Biochemist: The target is a putative sigma-54 modulation protein from Vibrio caribbeanicus, possibly just one domain of it. The binder is a nanobody, numbered sequentially along its chain.

Target: MKINITGKNIEVTSAIRTHIESKFKKLEKWQADIISCQTSFCEEPNKQKKFEAIITVPKGQLFASAVNDDLYIAVNEVEQKLERQLNKLRHKPEARRTDKPELFEETE

Starting nanobody: QVQLQESGGGLVQAGGSLRLSCAASGYTSSIANTGWYRQAPGKEREFVAAIYLDGSLNYADSVKGRFTISRDNAKNTVYLQMNSLKPEDTAVYYCAAVLFFGGGKKYWGQGTQVTVSS

Backbone model:
């Protein structure tokens, strides 16, 4: 599965890339449904690391975000959130799969 | 915050072509993807095409082979080339972008009308 990885004001090192790719490997069982997987990370003013992912599927987009002192922990948290969303999408009845996806609507 | 402005809509005969533009301003460096959506009267807004950071593209089945999405990063502009237009393509076309670190919100343009006469 191809993962786009960018860093805002932080270099994307090979160690960071390898960790993201290794953790996101769990999402490969849904890769037939995944059109695009885009990730980015940044450092917030309080030295916290923020990591976000946007997954594009045929009927919409899934979003997950996490903040942690340790970027590698934030990556793990985002991956788990995405797994839950992907699992939820796959358990929708087939007739409801033609409806507007509700998982990736803006929360306001 | 990002602002999107569509242009290039208009009236065209069936079989004709139009090129839509979506110019982005503001915090464009955080854009994760940009796409086109359309809404015909009395219908739900539907996906048309999108372009992602890695250059990957996605098209709705109804427009594959007729529409082409592209991007000019220097101008912060995304284009939709629409060829072989049909009356069924008549709709208001909206540009939308999703930004990193924007809480997952989709930012919309104001829309541009495309009318295809038979």

Where is the site?

Structural biologist: Mostly on the target's strands, around Gln38, Ser40, Glu52 and Ile54, with neighboring loops at the edges. All the structures and binding effects here are computed, and none is measured.

Biochemist: True or false: relative to the starting design, Y52M in CDR2 would favor binding.

Structural biologist: True, by prediction. Met52 rests against the target's Ser36, Gln38 and Thr56, just as Tyr52 does. A flexible chain may fit this surface more easily than a rigid ring, though the contacts alone don't explain the gain. This mutant becomes the parent, the design that new mutations are made on and compared with.

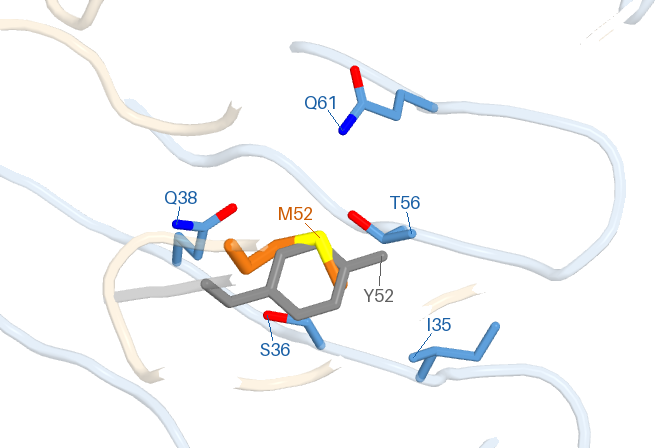
Y52M near target Ser36, Gln38 and Thr56, with the old side chain gray, the new one orange and target residues blue. Here and below, any dashes link polar atoms that lie close in one sampled model; the text follows the consensus of the predictions, so the two can differ.

Biochemist: Assess whether K106T in CDR3 damages binding.

Structural biologist: It doesn't; predicted binding improves. Lys106 has no lasting contact, whereas Thr106 makes a backbone hydrogen bond to the target's Glu105. The binder also shifts: its Asn33 picks up a hydrogen bond to Gln38, its framework Tyr37 meets and bonds to the Gly60 backbone, and Met52 leaves Thr56. The benefit may come from that repositioning. K106T joins the parent.

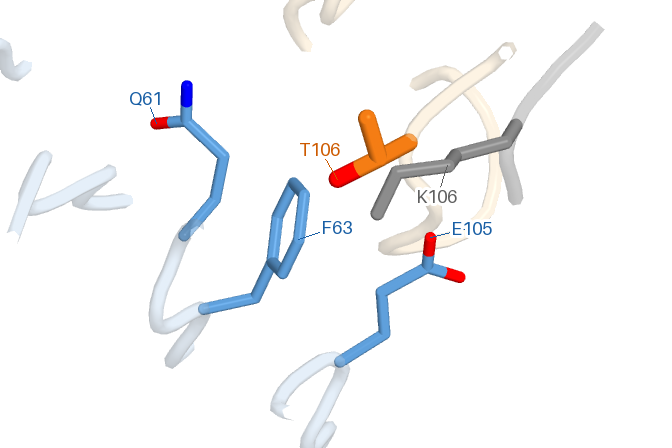
K106T with target Gln61, Phe63 and Glu105.

Biochemist: Does F100L, also in CDR3, weaken or strengthen the association?

Structural biologist: It is predicted to weaken it greatly. Phe100 lies across the target's Gln38, Thr39, Ser40 and Ile54, while leucine only grazes Ser40 and Glu52. The binder's Ala32 and Asn33 also lose their hydrogen bonds to Gln38. A broad, flat ring seems to cover this patch in a way leucine cannot.

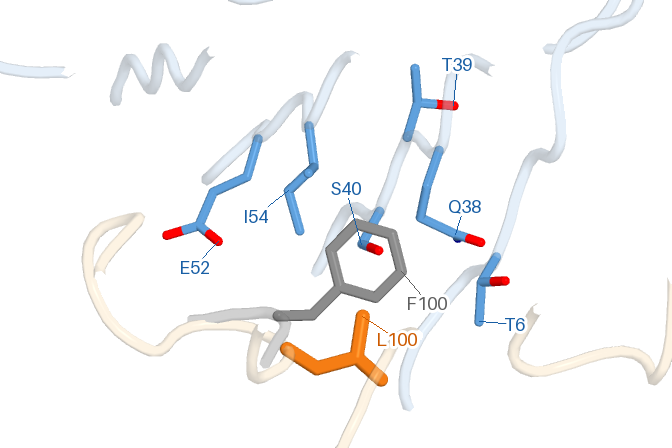
F100L with target Gln38, Thr39, Ser40, Glu52 and Ile54.

Biochemist: True or false: N33T in CDR1 would favor binding over the parent.

Structural biologist: False; the prediction is that it disfavors binding. Asn33 hydrogen-bonds to both Gln38 and Gln61 of the target, and threonine keeps only Gln38. The longer amide probably bridges a gap that the hydroxyl cannot. A new bond from the binder's Leu53 backbone to Gln38 doesn't compensate.

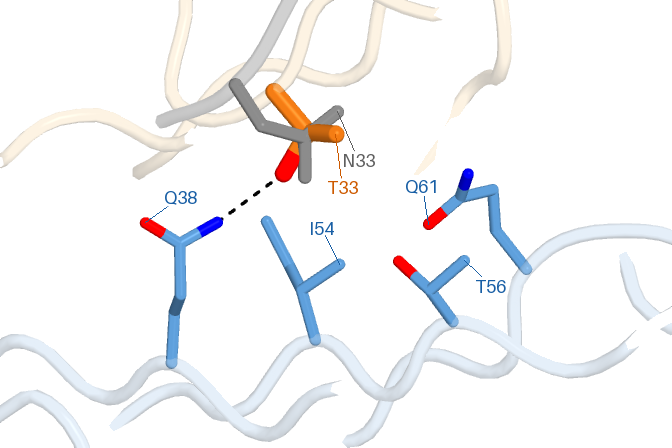
N33T with target Gln38 and Gln61.

Biochemist: Assess whether F101M in CDR3 harms binding.

Structural biologist: It does; modelled binding suffers badly. Phe101 nestles against the target's Ser40, Phe41, Cys42, Lys50 and Glu52, and its backbone hydrogen-bonds to Glu52. Methionine merely brushes Glu52. Being hydrophobic is apparently not enough without the shape of the ring.

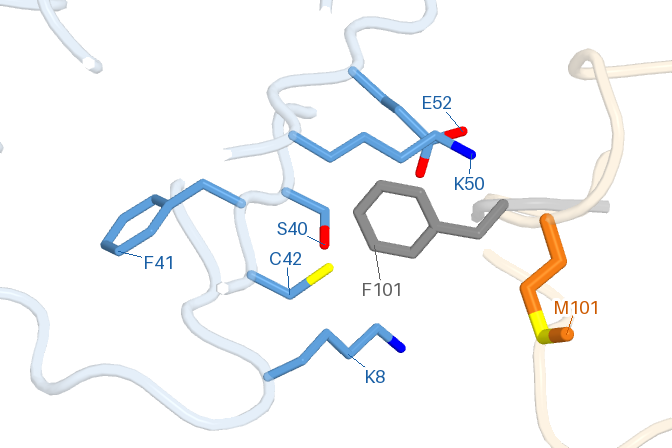
F101M with target Ser40, Phe41, Cys42, Lys50 and Glu52.

Biochemist: Does the reversion M52Y weaken or strengthen the association?

Structural biologist: It weakens it, as computed. Tyrosine keeps methionine's contacts with the target's Ser36 and Gln38 and even adds a hydrogen bond to Ser36. An extra bond is no guarantee of improvement, and the result agrees with the earlier comparison of these residues. Met52 stays.

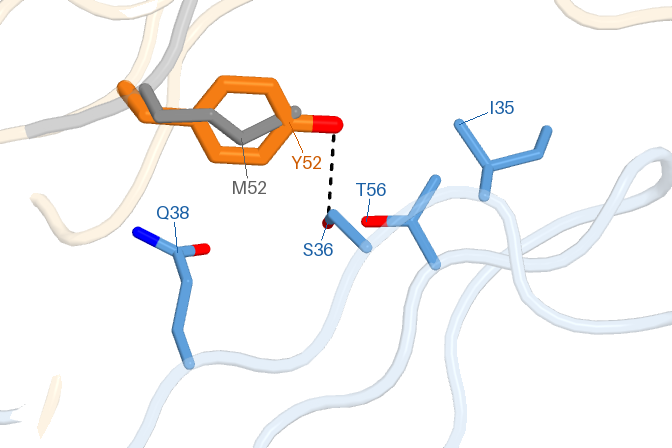
M52Y with target Ile35, Ser36, Gln38 and Thr56.

Biochemist: True or false: D54V in CDR2 would favor binding.

Structural biologist: False; it is expected to disfavor binding strongly. Asp54 forms a salt bridge with the target's Lys2 and a hydrogen bond with Asn4. Valine simply leans on Asn4, putting a branched, nonpolar group in polar surroundings. This mutant alone can't tell us whether losing aspartate or gaining valine matters more.

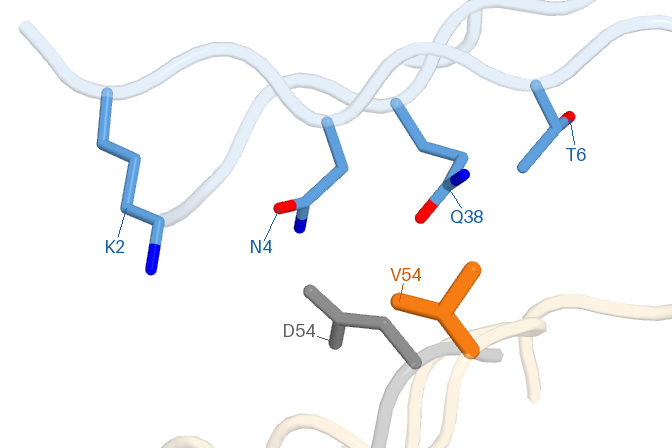
D54V with target Lys2 and Asn4.

Biochemist: Assess whether L53Q/F100S, spanning CDR2 and CDR3, damages binding.

Structural biologist: It does, with a large predicted loss. At binder position 53, leucine and glutamine alike only skim the target's Thr6 and Gln38. Ser100 gives up the ring's contacts and just reaches Ser40 and Glu52. Given F100L, I suspect the missing ring, but the two mutations aren't separated.

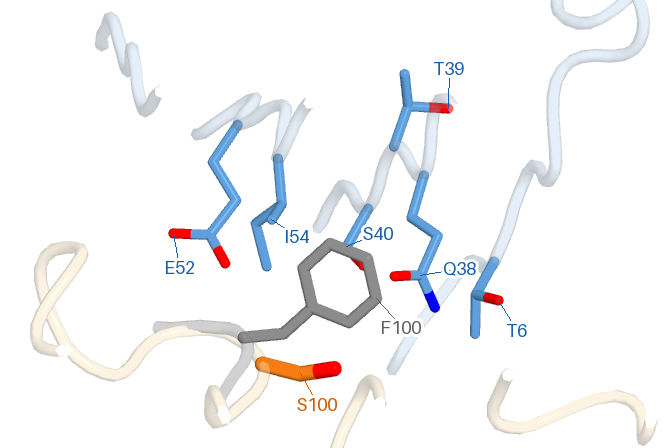
F100S with target Gln38, Thr39, Ser40, Glu52 and Ile54.

Biochemist: Does A32F/F100L, in CDR1 and CDR3, weaken or strengthen the association?

Structural biologist: It weakens it sharply in the prediction. Phe32 takes over the very patch Phe100 covers in the parent, the target's Gln38, Thr39, Ser40 and Ile54, leaving Leu100 at the margin by Lys8 and Ser40. But the backbone bond from Ala32 to Gln38 goes, and the binder's Val98 separates from Gln61 and Phe63. A ring supplied from another loop doesn't appear to be a substitute.

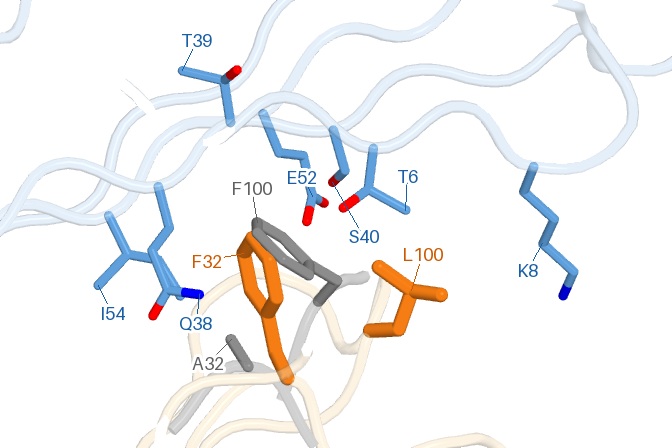
A32F/F100L with target Lys8, Gln38, Thr39, Ser40 and Ile54.

Biochemist: True or false: V98S/L99I in CDR3 would favor binding.

Structural biologist: True, according to the prediction. Val98 touches the target's Ile54, Gln61 and Phe63. Serine stays against Ile54 and Phe63 and hydrogen-bonds to Gln61, as the binder's Thr106 now does too. Position 99 remains at the fringe of Glu52 and Ile54. Offering polar partners to the Gln61 amide is a plausible explanation, though neither mutation can be credited alone. Both enter the parent.

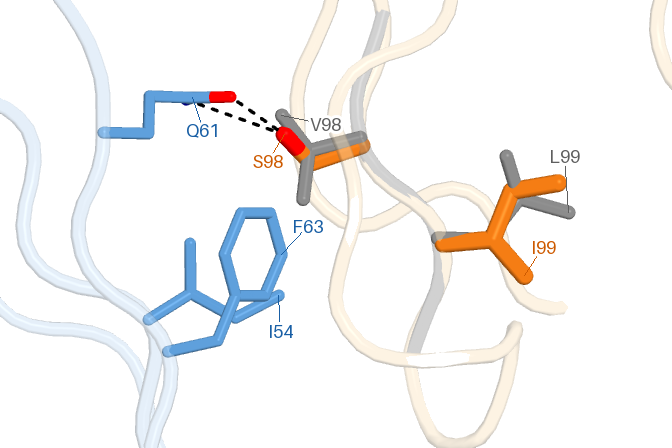
V98S/L99I with target Ile54, Gln61 and Phe63.

Biochemist: Assess whether F100L damages binding in this new parent.

Structural biologist: It does; computed binding falls steeply again. Leucine trades the ring's broad coverage for glancing contact with the target's Ser40 and Glu52. The binder's Ala32 and Asn33 let go of Gln38, and Asn33 also loses Gln61. New contacts with the target's Asn4, Thr6 and Lys8 don't offset that. Phe100 may help hold CDR1 in place.

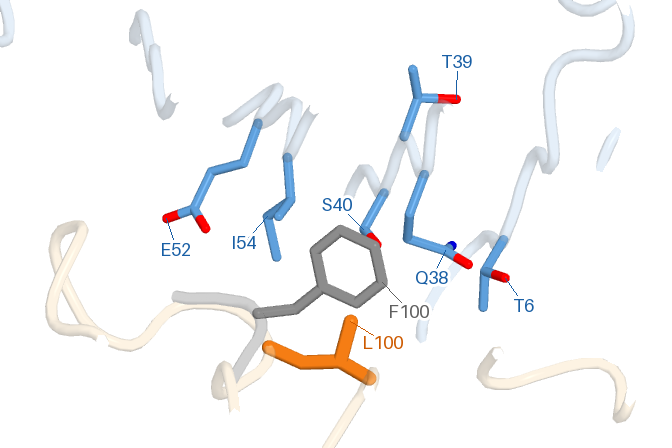
F100L with target Thr6, Gln38, Ser40, Glu52 and Ile54.

Biochemist: Does N33H in CDR1 weaken or strengthen the association?

Structural biologist: It is predicted to weaken it. Histidine sits against the target's Gln61 and bonds to it, but misses Gln38. That mirrors threonine, which keeps Gln38 and misses Gln61. Asparagine's advantage seems to be reaching both.

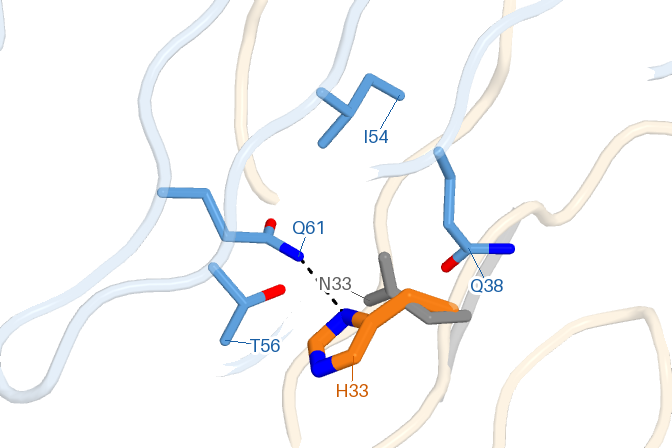
N33H with target Gln38 and Gln61.

Biochemist: True or false: F100K/K105F in CDR3 would favor binding.

Structural biologist: False; it is predicted to be far less favorable. In the parent, Phe100 covers its usual patch and Lys105 lightly touches the target's Phe63. The mutant can't be placed reliably on the target, so I can't describe its contacts. Swapping the ring for a charged chain is a likely problem, but K105F may contribute.

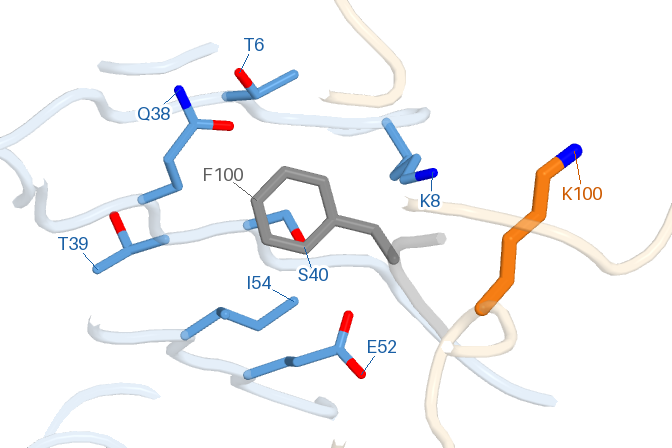
F100K with target Gln38, Thr39, Ser40 and Ile54.

Biochemist: Assess whether S30G in CDR1 damages binding.

Structural biologist: It doesn't; predicted binding is about the same. Ser30 makes only faint contact with the target's Lys8, and glycine makes no consistent contact, so little seems to be at stake. The parent keeps serine.

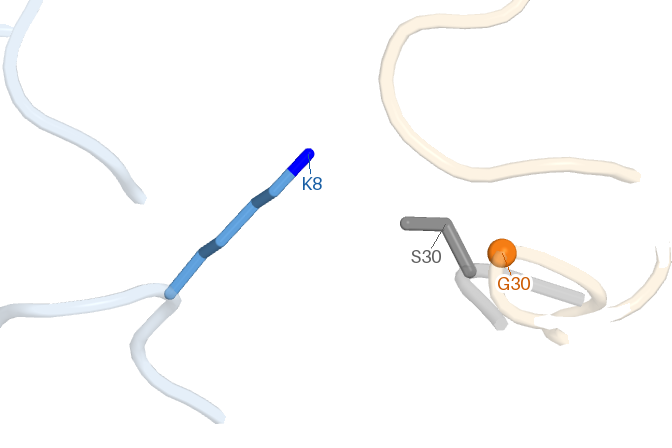
S30G with target Lys8.

Biochemist: Does F101G in CDR3 weaken or strengthen the association?

Structural biologist: It weakens it greatly in the model. Glycine preserves the backbone hydrogen bond to the target's Glu52 but loses all the packing around Ser40, Phe41, Cys42 and Lys50. Together with F101M, that suggests the ring is what counts, although glycine may also loosen the loop.

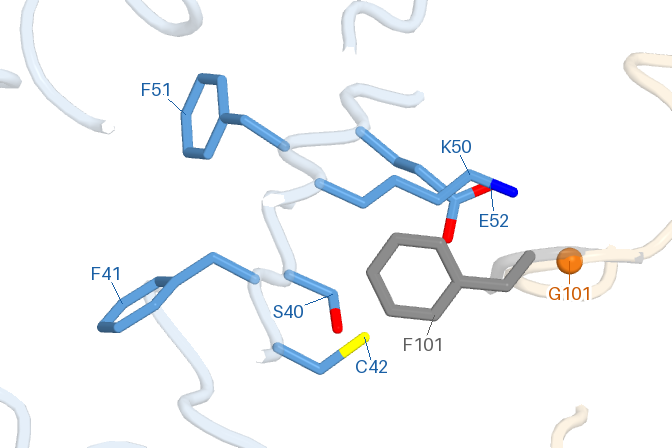
F101G with target Ser40, Phe41, Cys42, Lys50 and Glu52.

Biochemist: True or false: D54G in CDR2 would favor binding.

Structural biologist: False; predicted binding is essentially unaffected, although the salt bridge to the target's Lys2 and the hydrogen bond to Asn4 both vanish. Those interactions may add little net benefit, as is common near solvent. The D54V penalty therefore more likely comes from valine's branched, nonpolar bulk. The parent keeps aspartate.

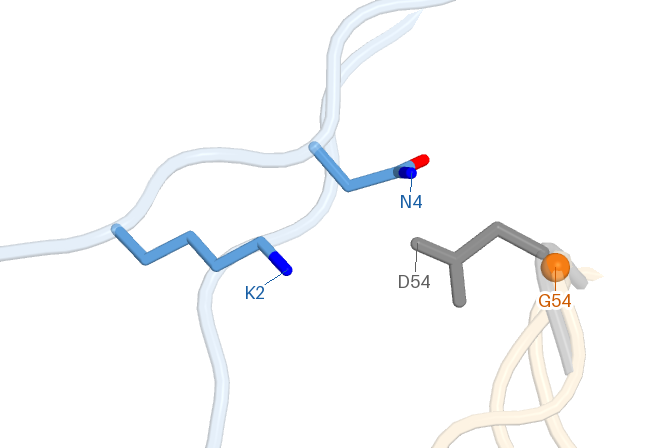
D54G with target Lys2 and Asn4.

Biochemist: Which design comes out best overall?

Structural biologist: The one carrying Y52M/V98S/L99I/K106T. It is predicted to bind far better than the starting design, and its interface is modelled with confidence.

Final nanobody: QVQLQESGGGLVQAGGSLRLSCAASGYTSSIANTGWYRQAPGKEREFVAAIMLDGSLNYADSVKGRFTISRDNAKNTVYLQMNSLKPEDTAVYYCAASIFFGGGKTYWGQGTQVTVSS

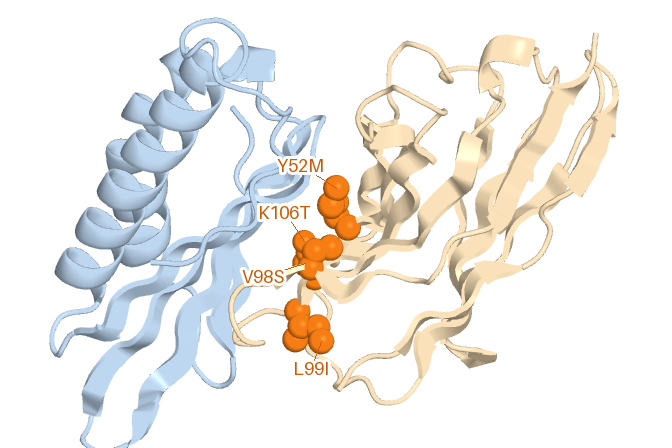
The final complex, with the target pale blue, the binder pale orange and the side chains that differ from the start as orange spheres.

Biochemist: So what does this target want from a binder?

Structural biologist: Above all, the predictions favor phenylalanine at binder positions 100 and 101, one ring over the target's Gln38 to Ser40 and Ile54, the other among Ser40 to Cys42, Lys50 and Glu52. They favor Asn33 bridging the target's Gln38 and Gln61, and methionine over tyrosine at binder position 52. The small hydroxyl residues Ser98 and Thr106 appear to suit Gln61, with Ile99 carried alongside. The framework's Tyr37, Glu44 and Phe47 also meet the target around Pro58 to Gly60, though no mutant tests them.

Binder positions 30 and 54 tolerate glycine. The changes to avoid, on these predictions, are removing either ring, moving the ring from position 100 to 32, replacing Asn33 with a residue that reaches only one glutamine, and putting valine at 54.